The target is a WG repeat-containing protein from Bacteroidota, possibly a single domain of it.

Target sequence: MRVDFKDYIIELCNDSGYALDSTDNSVNYQFQYFDGLELEDRVIPTSKHSISVSKNGTEISSAIIAEIGGATTIHDNSFLIKNDSIFICYCNRVYSLSFPFLLKNWSKELDWATCFEVYAFEDDLIVHGETQITRVDEKGNIKWQFDGRDIFVAPDGHSTFSIANQEIIVSDWEGYYYRLNGEGKLIEEWKDKQ

Starting nanobody, numbered sequentially rather than by an antibody scheme: DVQLVESGGGLVQAGGSLRLSCAASGFTFRSYIMYWGRQAPGKGREWVSGIIPGGGKAAYASSVKGRFTISRDNAKNTLYLQMNNLKPEDTALYYCVKRDFYFPGSSGTIILIEYWGQGTQVTVSS

Computed backbone of the complex, before any changes:
């Protein structure tokens, strides 16, 4: 995936062939992050995603992030560039890296199981996770988390998450819908008959 | 490919205990979150418990919290469920579950791919 942002070109790739413990990789990254891995054993990551940032054809920085849990891939809503940072979902974590240099600001488990998407919300972030909706500030401080009756994915794969008019609408596997305000309070709950 | 084989079910009186096992193969077991689910007669599938790859953190449905304990042995590629103080409403077919997510495009489409075993029957008599 290639993203143009201001004068930068950002490349986000799945690099399943990269070996964390090898010097014989075909590609080398300036930074390697793996905050959720237990290093005492040979752990095989379920997700390995690279980032590179370039300007005028010259690479400024690059990183690879490896995590375990549920396997995730790079997609349009798995990352967000905001206020000199890039926020990225990897398995059950979100990483905050400085932009454009990709120095780690923080990483946090923002869902027990999987973080799917990250969105801007006022001065904060909203993370759509498998089991939780999380509001977190840009420093990684959780303001609130909301749990539903089931996971926040639909059986037919339709979109289960939206933000409109400073409200969040999410649905779960059983077809319950939840409307939340910016403080994470449930305003309305219903079940579609469809 | 992915194979999950549950065992340890049976008939037990209310208040009794059972220990379920799930033998896993065809994937890197120790790197995945693993789950137990169940399906009671005439009802939909229900999440029961989940455990992180390292085994140090687990979550439970409210209906089983304090009575059930999930654990894993990554050296044996085996998932366990210790069920204590069993109740008639725990009667169900119990499944070991592996989950994958597929993101086919933009706009928040998320496809859940679940792998389930054949299940092991638990029947709790009153």
């Amino acid at each position: 995936m290639r993203v143009d942002f201001k004068d930068y070109i950002i490349e986000l790739c799945n690099d399943s062939g990269y070996a964390l413990d090898s010097t014989d990789n075909s590609v080398n990254y300036q930074f390697q992050y793996f905050d959720g891995l237990e290093l005492e054993d040979r752990v095989i990551p379920t997700s390995k995603h690279s980032i590179s940032v370039s300007k005028n054809g010259t690479e400024i920085s690059s990183a690879i992030i490896a995590e375990i849990g549920g396997a995730t891939t790079i997609h349009d809503n798995s990352f967000l560039i905001k206020n000199d940072s890039i926020f990225i979902c990897y398995c059950n974590r979100v990483y905050s890296l400085s932009f454009p240099f990709l120095l780690k600001n923080w990483s946090k488990e923002l869902d027990w199981a999987t973080c799917f998407e990250v969105y801007a919300f006022e001065d904060d972030l909203i993370v759509h996770g498998e089991t939780q909706i999380t509001r977190v500030d840009e420093k990684g401080n959780i303001k609130w988390q909301f749990d539903g009756r089931d996971i926040f994915v639909a059986p037919d794969g339709h979109s289960t998450f939206s933000i409109a008019n400073q409200e969040i609408i999410v649905s779960d596997w059983e077809g319950y819908y939840y409307r939340l305000n910016g403080e994470g309070k449930l305003i309305e709950e219903w079940k579609d008959k469809q | 490919d992915v194979q999950l084989v549950e065992s340890g079910g049976g008939l037990v009186q209310a208040g009794g205990s059972l220990r379920l096992s799930c033998a896993a193969s065809g994937f890197t077991f120790r790197s995945y979150i693993m789950y137990w689910g169940r399906q009671a007669p005439g009802k939909g599938r229900e999440w029961v418990s989940g455990i992180i790859p390292g085994g140090g953190k687990a979550a439970y449905a409210s209906s089983v919290k304090g009575r059930f304990t999930i654990s894993r042995d990554n050296a044996k590629n085996t998932l366990y469920l210790q069920m204590n103080n069993l109740k008639p409403e725990d009667t169900a077919l119990y499944y070991c579950v592996k989950r994958d997510f597929y993101f086919p495009g933009s706009s928040g489409t998320i496809i859940l791919i679940e792998y389930w075993g054949q299940g092991t029957q638990v029947t709790v008599s009153s």

All structures and changes in binding described here are computational predictions, not measurements.

## Variant 1: positions 99 and 111

The starting design, which is the first reference, receives two CDR3 replacements: R to K at position 99 and I to P at position 111. Binder R99 forms a salt bridge with target E130, while binder I111 has no stable contact. Once both are replaced, the binder is predicted to grip the target far more loosely than the reference does.

No reliable binding pose emerges. Lysine may fail to reproduce the geometry of the arginine bridge, or proline may distort the loop, but the two effects cannot be separated.

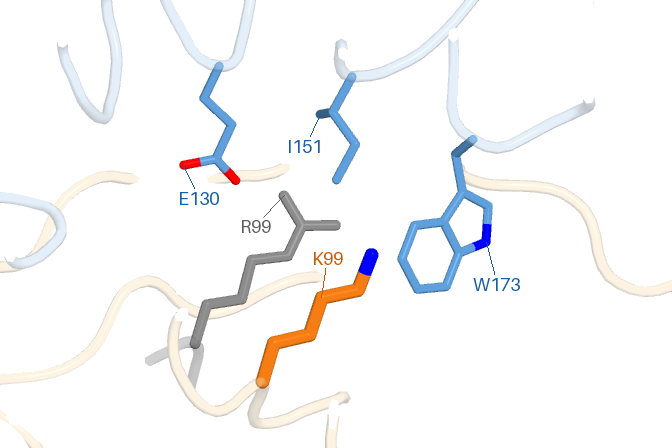
R to K at position 99, with the old side chain in gray, the new one in orange, and target E130, I151 and W173 in blue. Dashes in these pictures mark polar contacts in a single prediction; the description keeps to bonds found in a majority of the models.

## Variant 2: positions 33 and 110

This variant combines I to L at position 33 in CDR1 with I to S at position 110 in CDR3. Binder I33 rests against target G69, W112 and A113. Binder I110 contacts target F116 and V153 and shares a backbone hydrogen bond with target G157. If tested, the pair is expected to come out far behind the reference.

The binder cannot be placed with confidence. Serine plausibly gives up nonpolar packing, although the different branching of leucine could also contribute.

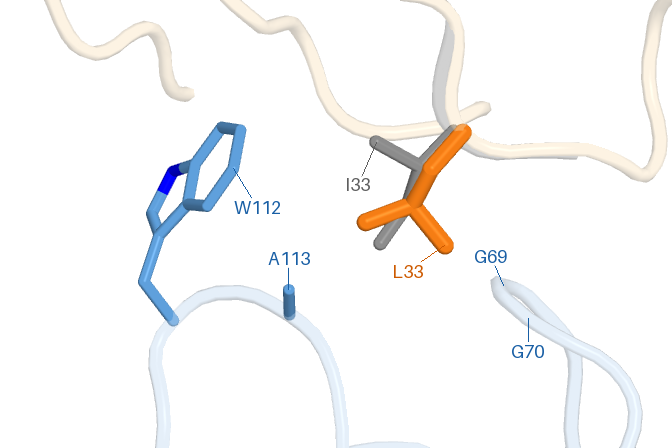
I to L at position 33, superimposed on the earlier design's pose, with target G69, G70, W112 and A113.

## Variant 3: position 35

The replacement is Y to M at position 35 in CDR1, where tyrosine lies against target W112 and hydrogen-bonds to target E130. Modelling suggests that it renders the binder less potent at binding than the reference.

Methionine still touches target W112 but has neither the hydrogen bond nor the ring. A flexible chain probably matches the flat tryptophan less well than an aromatic side chain does.

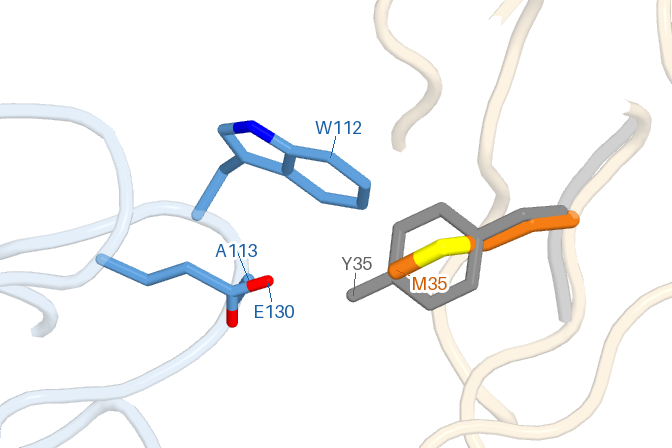
Y to M at position 35, with target W112, A113 and E130.

## Variant 4: position 107

S to G at position 107 removes a CDR3 side chain that only grazes target N77 and S159. Its computed effect is to leave affinity about unchanged.

Glycine keeps a marginal contact with target S159, suggesting that the serine contributes little. The starting design remains the reference.

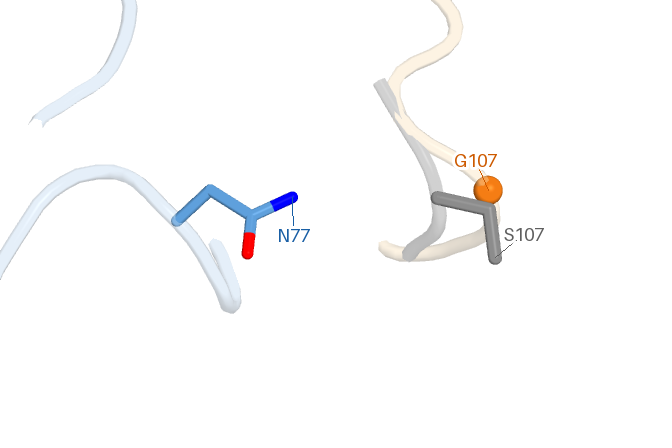
S to G at position 107, with target N77.

## Variant 5: position 31

S to R at position 31 alters a CDR1 residue that hydrogen-bonds to the backbone of target I44 and, through its own backbone, to that of target G69. With arginine in place, the binder is predicted to hold the target much more loosely than the reference does.

No dependable pose is found. Serine sits close to the target's main chain, where there is probably no room for a long, charged side chain.

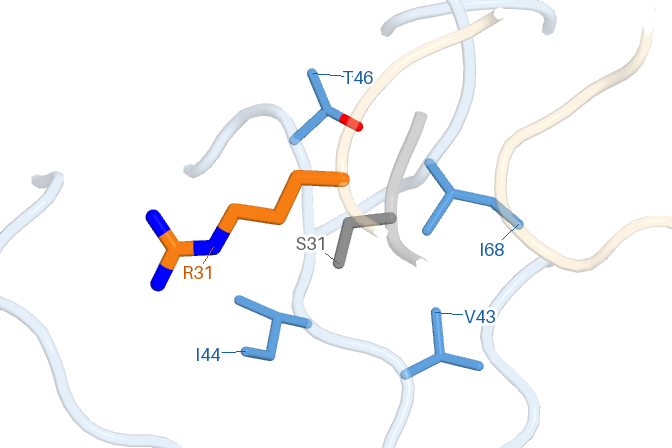
S to R at position 31, with target V43, I44, T46 and I68.

## Variant 6: position 33

I to N at position 33 puts an amide where isoleucine contacts target G69, W112 and A113. In a test, this variant is expected to finish ahead of the reference.

Asparagine keeps the contact with target G69, gives up packing against target W112 and gains a hydrogen bond to the backbone of target A113. Satisfying that backbone group appears to be worth more than the lost nonpolar contact. This variant becomes the reference.

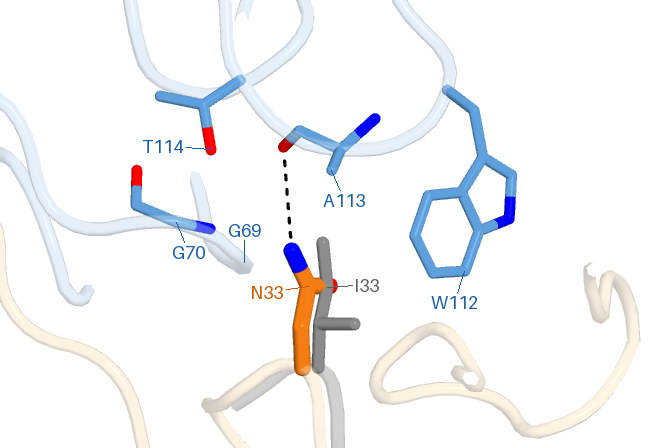
I to N at position 33, with target G69, G70, W112, A113 and T114.

## Variant 7: positions 33 and 52

N to T at position 33 accompanies I to S at position 52 in CDR2. Binder N33 touches target G69 and bonds to the backbone of target A113, while binder I52 leans on target W112. Together the replacements are predicted to make the binder less potent than the reference.

Threonine contacts target W112 and A113 without the hydrogen bond, and serine scarcely reaches the tryptophan. Either loss could account for the decline.

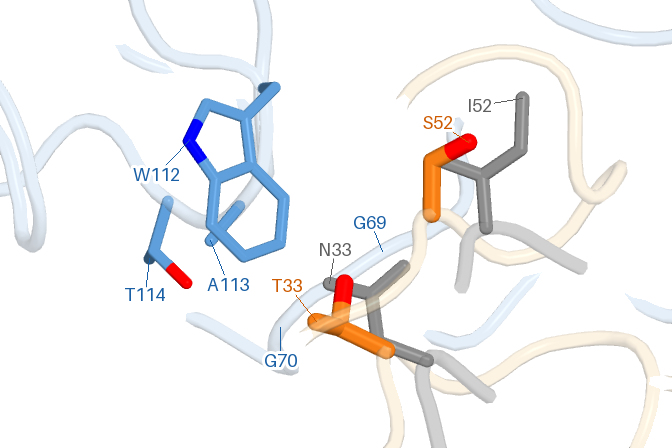
N to T at position 33 and I to S at position 52, with target G69, G70, W112, A113 and T114.

## Variant 8: position 106

S to D at position 106 adds a negative charge at a CDR3 site with no persistent target contact in the reference. The effect on modelled affinity is negligible.

Aspartate also finds no steady partner, which probably explains why the charge is tolerated. The reference keeps serine.

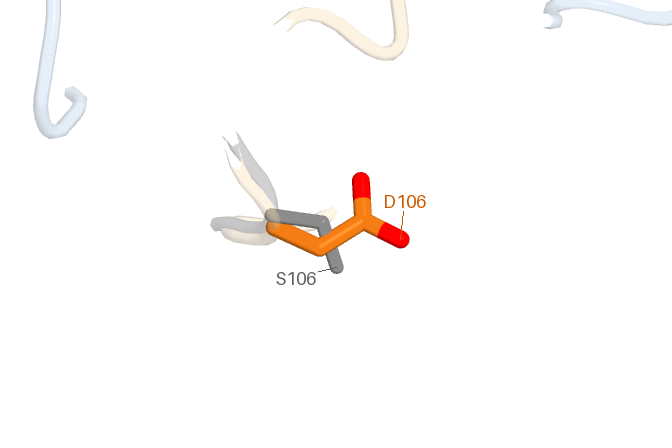
S to D at position 106, with no target residue near enough to be drawn.

## Variant 9: position 109

The replacement is T to P at position 109, where the CDR3 threonine rests against target G157. Once it is made, the predicted grip is looser than that of the reference.

Proline contacts target G157 and H158, binder S106 gains a hydrogen bond to target D76, and binder I110 reaches target E117. These added contacts do not explain the decline. Proline's restricted backbone may strain the loop.

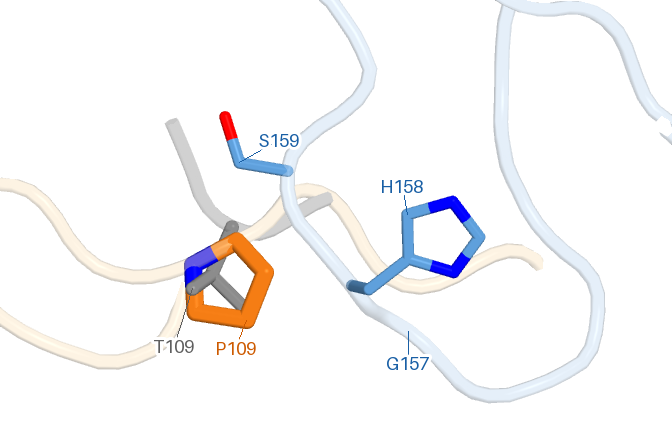
T to P at position 109, with target G157, H158 and S159.

## Variant 10: position 103

F to Y at position 103 adds a hydroxyl to a CDR3 ring seated against target T72, H75 and F116. If tested, the variant is predicted to come out ahead of the reference.

Tyrosine retains those contacts, adds target T73 and hydrogen-bonds to the backbone of target A71. Binder I110 also gains contact with target E117. The likely benefit is a polar anchor that preserves the aromatic packing. This variant becomes the reference.

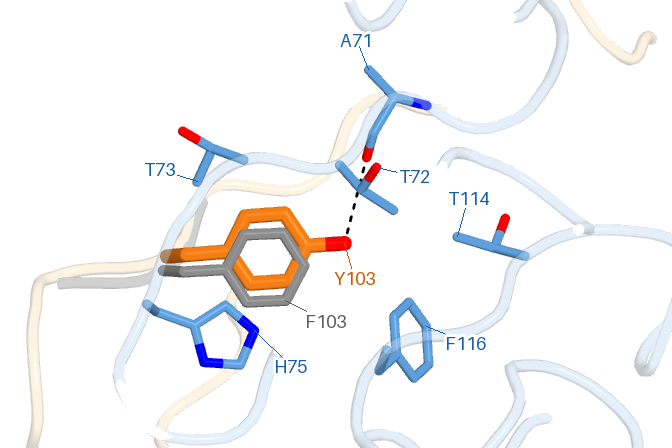
F to Y at position 103, with target A71, T72, T73, H75, T114 and F116.

## Variant 11: position 108

G to L at position 108 introduces a bulky side chain where CDR3 lightly brushes target N77, E117 and S159. By the computed estimate, it renders the binder less potent than the reference.

Leucine only skims target H158 and S159, and binder S106 loses its contact with target D76. The loop may need the small size or flexibility of glycine, and leucine gains little packing in return.

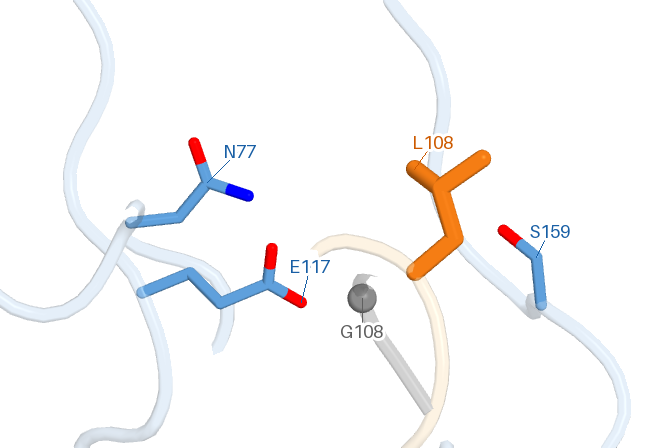
G to L at position 108, with target N77, E117 and S159.

## Variant 12: position 99

R to L at position 99 removes the arginine that pairs with target E130 and lies against target I151. The predicted consequence is a large fall in affinity.

Leucine hardly reaches either residue. Binder Y103 loses its bond to target A71, and binder I110 its contact with target E117. Binder W47 and F101 gain packing against target I151 and V153, respectively, but binder E46 approaches the similarly charged target E174. The salt bridge thus appears both to supply attraction and to keep the wider interface aligned.

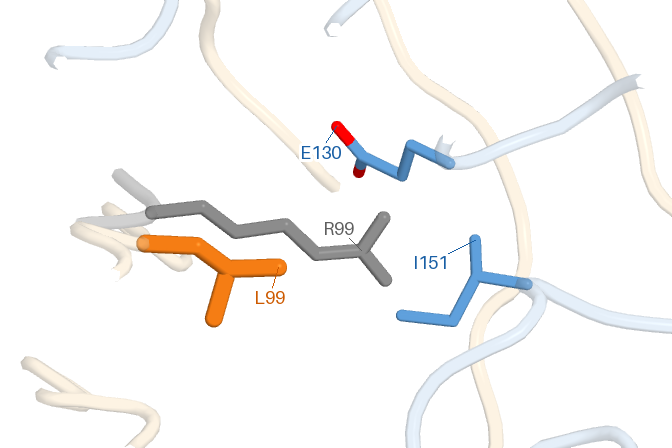
R to L at position 99, with target E130 and I151.

## Variant 13: positions 35 and 105

Y to F at position 35 is paired with G to S at position 105 in CDR3. Binder Y35 contacts target W112 and hydrogen-bonds to target E130, while binder G105 grazes target H75. Once both are replaced, the binder is predicted to grip more tightly than the reference does.

Phenylalanine keeps the tryptophan contact without the hydrogen bond. The new serine lightly touches target D76, against which binder S106 no longer packs. The contacts do not explain the gain, and neither replacement can be credited alone. Taken with the methionine variant, the result suggests that the ring at position 35 matters more than the hydroxyl. Both replacements are carried forward.

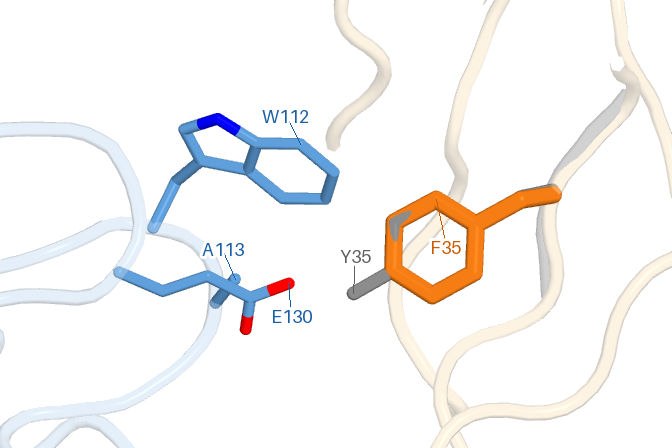
Y to F at position 35, with target W112, A113 and E130.

## Variant 14: position 32

Y to H at position 32 changes a CDR1 ring that rests on target T46. Put to a test, this variant is expected to fall behind the reference.

Histidine touches the same residue, so the contacts offer no clear cause. Its smaller, more polar ring may cover the threonine less effectively.

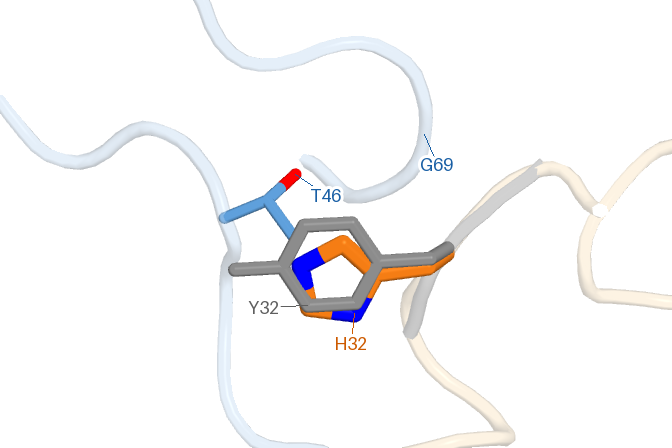
Y to H at position 32, with target T46 and G69.

## Variant 15: positions 101 and 103

The replacements are F to M at position 101 and Y to M at position 103. Binder F101 contacts target F116 and E130. Binder Y103 contacts target T72, H75 and F116 and bonds to the backbone of target A71. Modelling indicates that the pair renders the binder far less potent than the reference.

The pose shifts. Binder M101 meets target E130, I151 and V153, while binder M103 meets target H75, F116 and E117 and makes a backbone hydrogen bond to target T73. Binder I110 gains a backbone bond with target G157 but loses target E117. Flexible chains probably substitute poorly for the rings around target F116, though the share of each replacement is unknown.

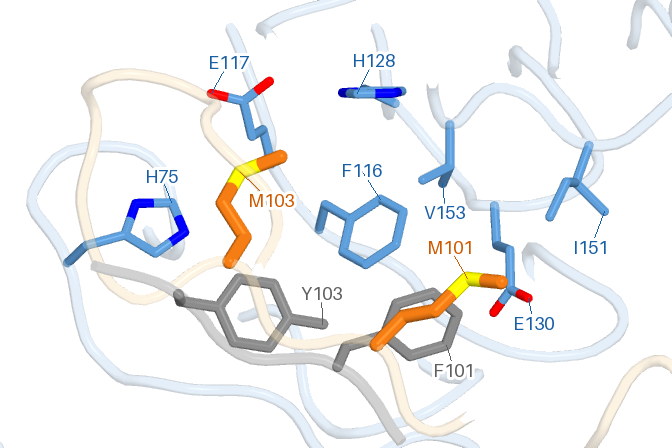
F to M at position 101 and Y to M at position 103, with target H75, F116, E117, H128, E130, I151 and V153.

## Variant 16: positions 104 and 109

P to D at position 104 is combined with T to P at position 109. Binder P104 has no lasting target contact, and binder T109 only brushes target G157 in this reference. Their joint effect is to lower predicted affinity sharply.

Aspartate finds no stable partner, the new proline grazes target G157, H158 and S159, and binder Y103 loses its bond to target A71. Removing one proline and adding another may reshape CDR3 enough to disturb that anchor. Neither replacement is kept.

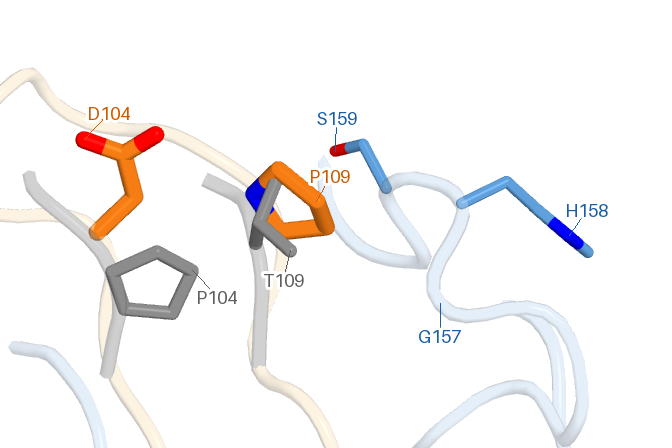
P to D at position 104 and T to P at position 109, with target G157, H158 and S159.

## Final design

Variant 13 is the best design overall. It carries I to N at position 33, Y to F at position 35, F to Y at position 103 and G to S at position 105. Its interface is modelled with confidence, and it is predicted to bind far better than the starting nanobody.

Final sequence: DVQLVESGGGLVQAGGSLRLSCAASGFTFRSYNMFWGRQAPGKGREWVSGIIPGGGKAAYASSVKGRFTISRDNAKNTLYLQMNNLKPEDTALYYCVKRDFYYPSSSGTIILIEYWGQGTQVTVSS

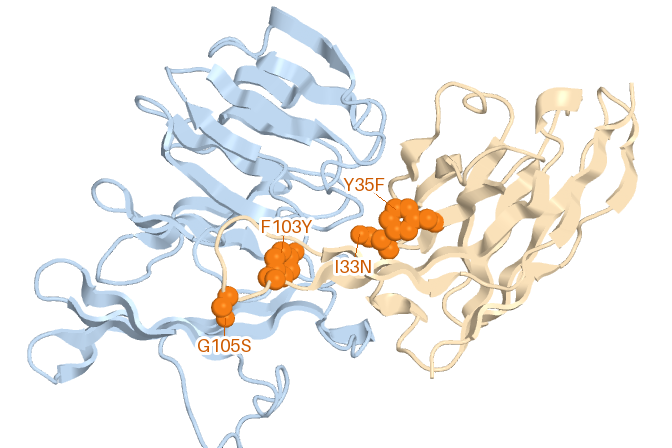
The final complex, with the target in pale blue, the binder in pale orange and the side chains that differ from the start as orange spheres.

## What the target favors

In CDR3, the predictions favor arginine at position 99 to pair with target E130, and aromatic rings at positions 101 and 103 around target F116. Tyrosine is preferred at 103, where it also reaches the backbone of target A71. Isoleucine appears to suit position 110, against target F116, E117 and V153, although it is never replaced alone.

In CDR1, they favor a small serine at 31, tyrosine at 32 against target T46, and asparagine at 33 to bond with the backbone of target A113. Target W112 is best served by an aromatic ring at 35, probably helped by isoleucine at 52 in CDR2. The final interface also includes binder K57 paired with target E109 and binder L112 against target W173, but no variant probes these contacts.

The predictions argue against losing the arginine at 99, adding bulk at 31 or 108, placing proline at 109, and exchanging interface rings for methionine. Binder positions 106 and 107 tolerate the replacements tried, with no predicted gain.